# Side chains at the interface of a nanobody and a phage connector protein

The target is a phage gp6-like head-tail connector protein from Bacillus. The site combines a helical surface with the target's N-terminal segment and a nearby loop.

Target sequence: MALTLDEAKEYLRIDGDEDDNLVSFFISAAAKHMENAGVKDTESDLYKMAALIYVADAYENRTTANSGTKIAGMILQLR

Starting nanobody (VHH), 123 residues: EVKLVESGGGLVQPGGSLRLSCAASGGISSINTMGWYRQTPGKQRDLVADINNAGYTNYGDSVKGRFTISRDNTKNTVYLQMNSLKPEDTAVYYCARSKAYVGTIRPEDVDYWGQGTQVTVSS

The predicted pose of the binder on its target:
Amino acid sequence: MALTLDEAKEYLRIDGDEDDNLVSFFISAAAKHMENAGVKDTESDLYKMAALIYVADAYENRTTANSGTKIAGMILQLR
Amino acid sequence: EVKLVESGGGLVQPGGSLRLSCAASGGISSINTMGWYRQTPGKQRDLVADINNAGYTNYGDSVKGRFTISRDNTKNTVYLQMNSLKPEDTAVYYCARSKAYVGTIRPEDVDYWGQGTQVTVSS
Repeated sequence: MALTLDEAKEYLRIDGDEDDNLVSFFISAAAKHMENAGVKDTESDLYKMAALIYVADAYENRTTANSGTKIAGMILQLR
Repeated sequence: EVKLVESGGGLVQPGGSLRLSCAASGGISSINTMGWYRQTPGKQRDLVADINNAGYTNYGDSVKGRFTISRDNTKNTVYLQMNSLKPEDTAVYYCARSKAYVGTIRPEDVDYWGQGTQVTVSS
């Protein structure tokens, strides 16, 4: 089963288009991750579900790992 | 409305090369997959290669290593470089565009088809 951007956005409950490139990047990353893990069956509903779970996890972690905390040490070094 | 225009097909000897082009016009969505399917009489259309906007590619097993798909997003055009052509590559090649982005994109998941271009590999 193929996954579309709109399906991923519906799963994530995203309105609007401002994150389209980011979500598309996560979808491609999910596919690459599963390929590297040896997944061969890309036709099943299970493949689509696994991709959505990966994308949702990546999307959620992008907001909880937001820029302020990650760069605090670098800011101190650049002062 | 999206229109797909293929070019570059023709007759070539075994071991030769061809480059197919498909230009998309109309349609605004930049998030899509484009690619090529091929069909011989009496058979279903089989994936040759596809590529999404991020550059993620899929190839049919029989063409992997010989064919290379690429895209120019600024021109909405995809290219298929076909090297080391074999008689079994003879088919009508159809450009395809889908809003499906990853996974197996079956012919029924394709939103737009080109008219097809004949590729004939014969000695």

Numbering runs sequentially along each chain, without an antibody scheme. At the start, the binder's CDR1 and CDR2 loops meet the helices, while CDR3 pairs its backbone with target Leu3 and Thr42. All structures and outcomes here are computed, and none has been confirmed by experiment. Each step makes one swap in the parent sequence, the best binder design so far.

## 1. Position 101

Q: What does p.Tyr101Val do in CDR3?

A: Predicted affinity decreases. Tyr101 makes a backbone hydrogen bond with target Leu3 and rests against target Ser24 and Ile27. The valine variant cannot be placed reliably, perhaps because its side chain falls short of that helix.

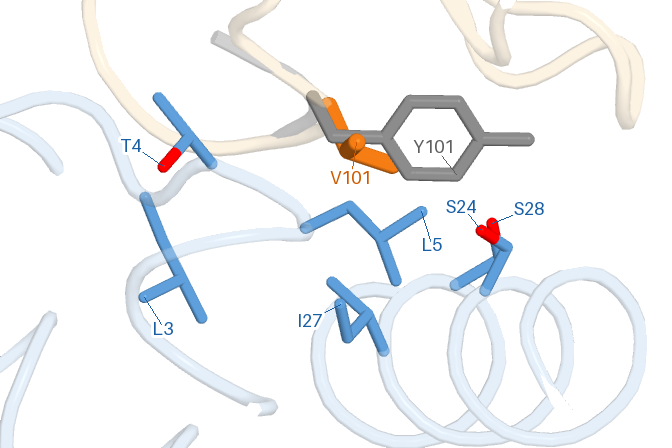
The swap p.Tyr101Val, old side chain gray and new orange, with target Leu3, Ser24 and Ile27 among the residues in blue. These views use one predicted model apiece and draw its polar contacts as dashes; the discussion ignores those that don't recur across predictions.

## 2. Position 103

Q: How does adding a side chain with p.Gly103Leu fare?

A: It is computed to be unfavorable. Gly103 in CDR3 only grazes target Met1, Ala2, Thr42 and Tyr47. With leucine, no dependable complex emerges, which suggests there is little room here.

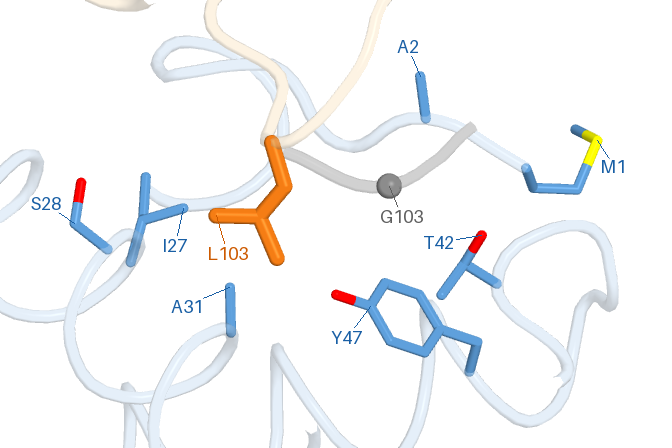
The p.Gly103Leu variant laid onto the parent's pose, near target Met1, Ala2, Thr42 and Tyr47.

## 3. Position 104

Q: What follows from p.Thr104Ile, one residue further along?

A: The variant underperforms in silico. Thr104 hydrogen-bonds to both the backbone and side chain of target Thr42 and lies against target Glu43. Isoleucine lacks threonine's hydroxyl, a possible reason why the binding mode becomes uncertain.

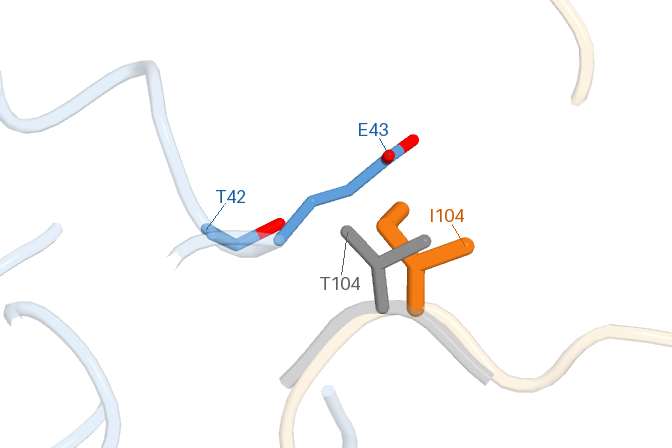
The swap p.Thr104Ile beside target Thr42 and Glu43.

## 4. Position 56

Q: In CDR2, what comes of p.Tyr56Gln?

A: This is expected to be a weaker binder. Tyr56 covers target Ala31 and Lys32 and hydrogen-bonds to target Glu35. The variant has no trustworthy placement; glutamine can form hydrogen bonds but probably cannot replace the ring's broad surface.

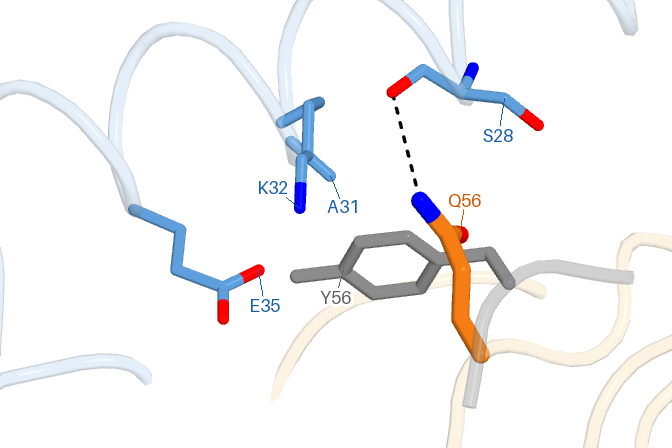
The swap p.Tyr56Gln with target Ala31, Lys32 and Glu35.

## 5. Position 104

Q: What happens with an aromatic ring, p.Thr104Tyr?

A: The modelled interface improves, and this becomes the parent sequence. Tyr104 keeps the backbone pairing with target Thr42 and the contact with target Glu43. Threonine's other hydrogen bonds disappear, as does binder Val102's packing against target Leu3, so the contacts do not explain the gain.

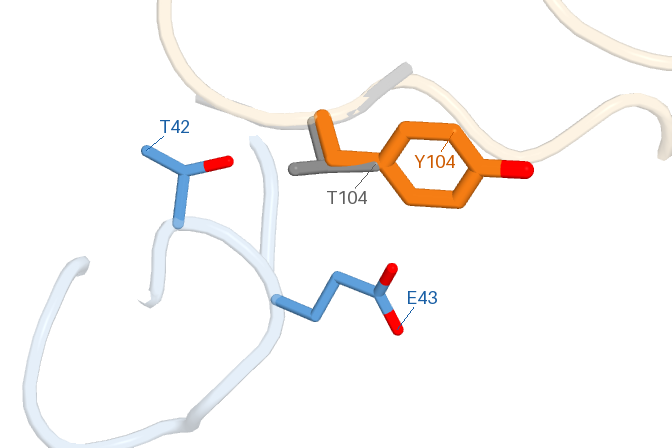
The swap p.Thr104Tyr beside target Thr42 and Glu43.

## 6. Position 101

Q: With Tyr104 in the binder, how does p.Tyr101Val fare?

A: Again, predicted affinity decreases. Tyrosine's contacts with target Leu3, Ser24 and Ile27 give way to an uncertain arrangement, so the new background does not rescue valine.

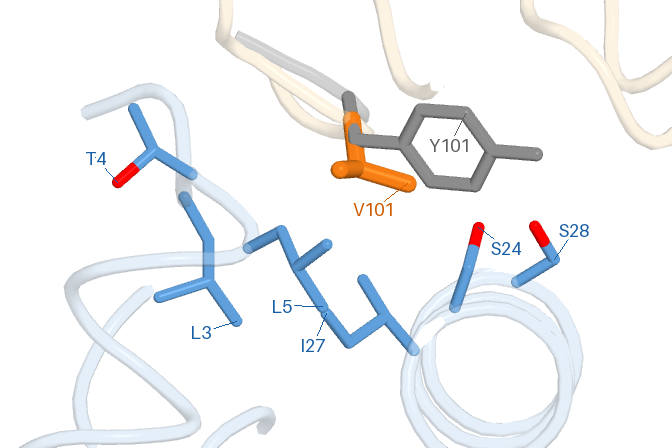
The swap p.Tyr101Val near target Leu3, Ser24 and Ile27.

## 7. Position 101

Q: And p.Tyr101Ile, with one carbon more than valine?

A: It outperforms the parent sequence in silico and is carried forward. Ile101 retains the backbone bond to target Leu3 and the packing against Ser24 and Ile27, and also reaches target Thr4 and Leu5. Binder Val102 regains its packing against target Leu3. Isoleucine plausibly spans a gap that valine cannot, while fitting more snugly than a ring.

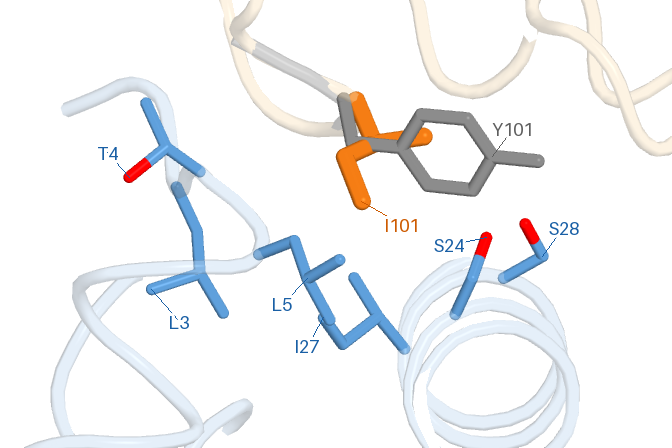
The swap p.Tyr101Ile among target Leu3, Thr4, Leu5, Ser24 and Ile27.

## 8. Position 104

Q: What does a positive charge, p.Tyr104Arg, bring?

A: The modelled interface deteriorates sharply. In the current parent, Tyr104 bonds through its backbone to target Thr42 and leans on both Thr42 and Glu43. Arginine keeps the backbone pairing and forms a salt bridge with Glu43, but loses the other Thr42 contacts, while binder Ile31 parts from target Asp20. The charge pair may not repay the cost of shedding water and ordering a flexible side chain.

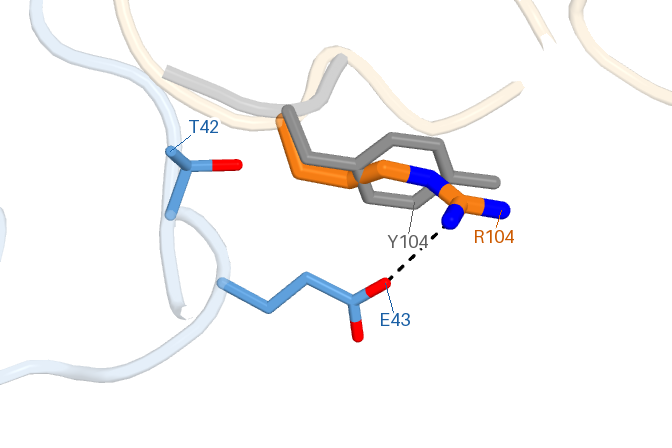
The swap p.Tyr104Arg beside target Thr42 and Glu43.

## 9. Position 103

Q: How does p.Gly103Leu behave in the altered CDR3?

A: It is computed to be strongly unfavorable. Glycine still brushes target Met1, Ala2, Thr42 and Tyr47, and the leucine variant again finds no convincing fit, consistent with crowding.

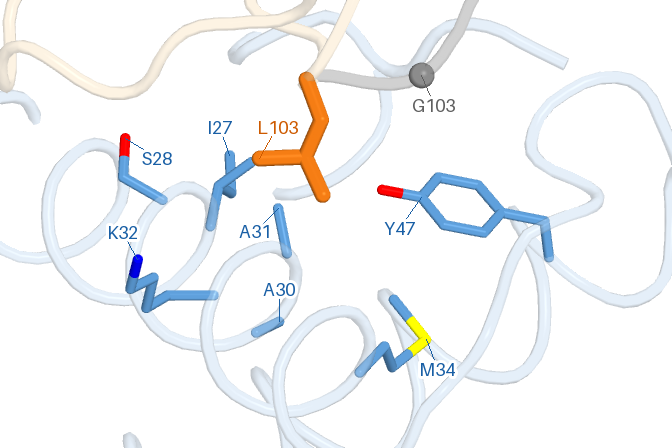
The p.Gly103Leu variant laid onto the parent's pose, near target Ile27, Ala31, Met34 and Tyr47.

## 10. Position 104

Q: What is the effect of p.Tyr104Leu?

A: Predicted affinity decreases steeply. Tyrosine sits against target Thr42 and Glu43, whereas leucine leaves the complex poorly defined. Hydrophobic bulk alone appears insufficient beside these polar residues.

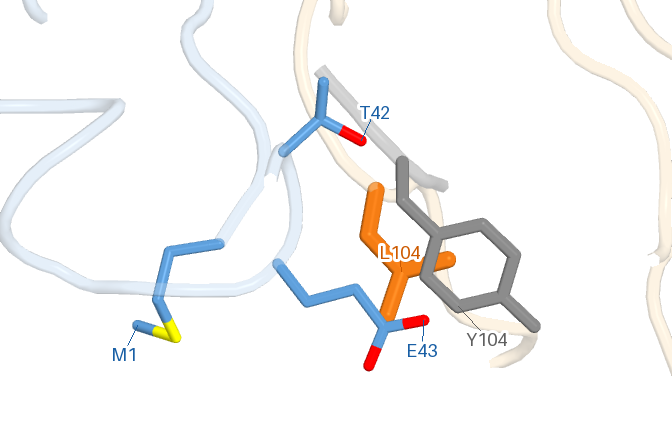
The swap p.Tyr104Leu with target Met1, Thr42 and Glu43.

## 11. Position 102

Q: Where does a larger side chain, p.Val102Tyr, lead?

A: The variant is expected to be a much weaker binder. Val102 pairs its backbone with target Leu3 and nestles among target Leu3, Ile27 and Ala31. Tyrosine yields no reliable arrangement and is probably too large for this hydrophobic patch.

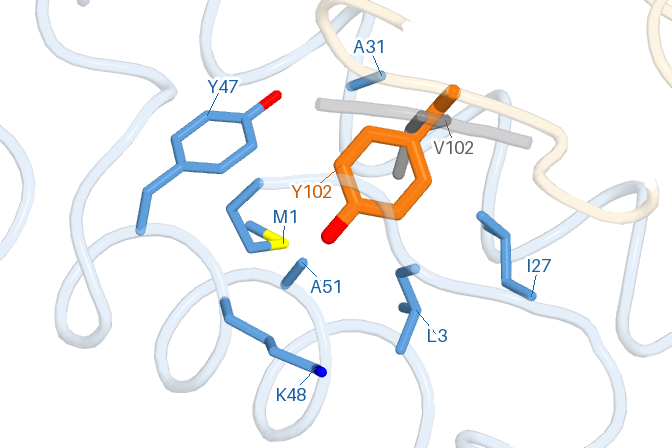
The swap p.Val102Tyr among target Leu3, Ile27, Ala31 and Tyr47.

## 12. Position 103

Q: What about a small addition, p.Gly103Ser?

A: It underperforms badly in silico. Glycine's light contact with target Met1, Ala2, Thr42 and Tyr47 gives way to a doubtful placement. Since serine and leucine both fare poorly, the loop may need glycine's backbone freedom as well as its size.

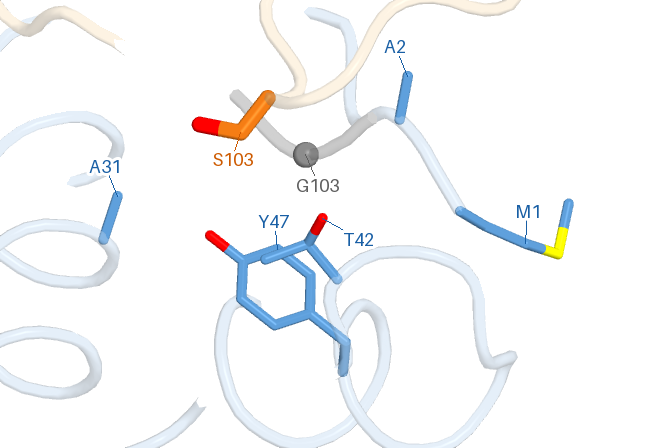
The p.Gly103Ser variant laid onto the parent's pose, near target Met1, Ala2, Thr42 and Tyr47.

## 13. Position 104

Q: How does p.Tyr104Ile compare with the parent sequence?

A: The modelled interface deteriorates greatly. Tyrosine's contacts with target Thr42 and Glu43 have no dependable counterpart in the variant. Isoleucine now trails both threonine and tyrosine, suggesting that purely aliphatic groups suit this spot poorly.

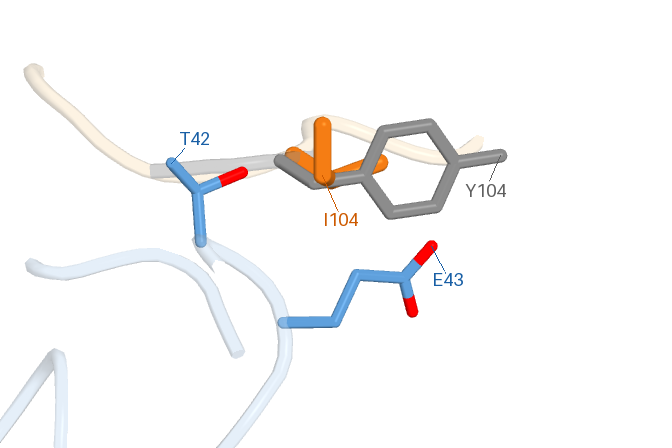
The swap p.Tyr104Ile beside target Thr42 and Glu43.

## 14. Position 100

Q: What results from p.Ala100Val in CDR3?

A: The swap is computed to be highly unfavorable. Ala100 just skims target Ala2, Leu3 and Thr4, and with valine the binder's position is unresolved. A branched side chain might disturb the neighboring backbone pairing with target Leu3.

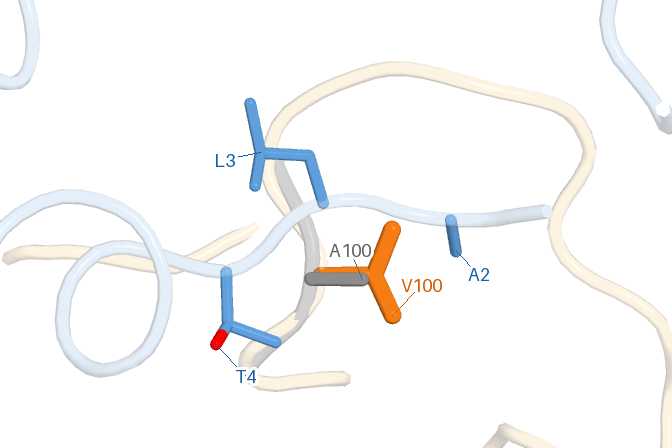
The swap p.Ala100Val alongside target Ala2, Leu3 and Thr4.

## 15. Position 31

Q: Over in CDR1, what does p.Ile31Met do?

A: There is a large decrease in predicted affinity. Ile31 fits against target Leu5, Asp20 and Ser24, while methionine gives no credible complex. Its longer, more flexible chain may fill this space less well.

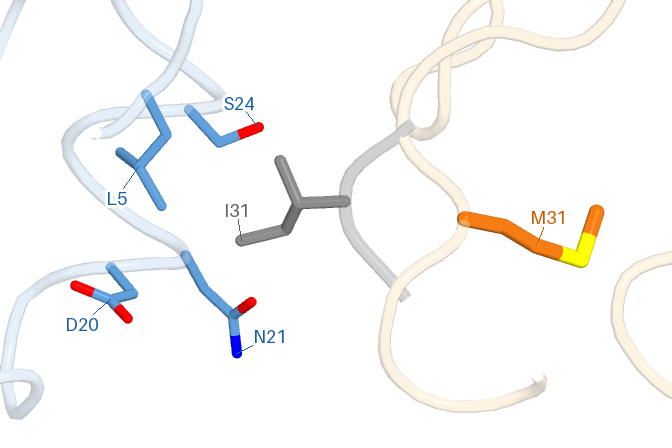
The p.Ile31Met variant laid onto the parent's pose, near target Leu5, Asp20, Asn21 and Ser24.

## 16. Position 54

Q: What happens with p.Ala54Asn in CDR2?

A: This is expected to be a much stronger binder, and the swap is kept. Ala54 scarcely reaches target Ser28. Asparagine settles against that serine and hydrogen-bonds to it, and also to the side chain and backbone of target Ser24. Its amide can both donate and accept hydrogen bonds, which likely suits this polar stretch of helix.

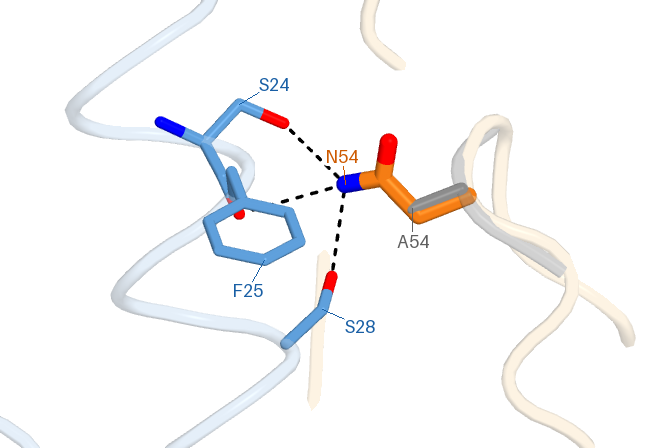
The swap p.Ala54Asn with target Ser24, Phe25 and Ser28.

## What this target wants

The best design carries p.Ala54Asn + p.Tyr101Ile + p.Thr104Tyr. It far outperforms the start in silico, and its interface is predicted with confidence.

Final sequence: EVKLVESGGGLVQPGGSLRLSCAASGGISSINTMGWYRQTPGKQRDLVADINNNGYTNYGDSVKGRFTISRDNTKNTVYLQMNSLKPEDTAVYYCARSKAIVGYIRPEDVDYWGQGTQVTVSS

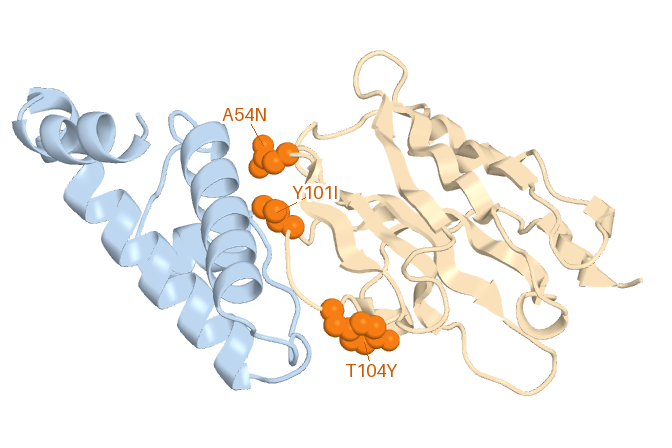
The final complex, target pale blue and binder pale orange, with side chains that differ from the start as orange spheres.

In the binder's CDR3, the predictions favor Ile101 and Val102, whose backbones pair with target Leu3 while their branched side chains cover target Leu3, Leu5, Ile27 and Ala31. They favor small flanking residues, Ala100 and Gly103, followed by Tyr104 beside target Thr42 and Glu43.

Along the helix, they favor binder Asn54, which joins binder Asn52 and Asn53 in hydrogen bonding to the patch formed by target Ser24 and Ser28. Binder Ile31 supplies compact packing on one side, and Tyr56 supplies a ring and a bond to target Glu35 on the other.

The predictions disfavor added bulk at binder positions 100, 102 and 103, valine at 101, methionine at 31, glutamine at 56, and leucine, isoleucine or arginine at 104, even when arginine forms a salt bridge.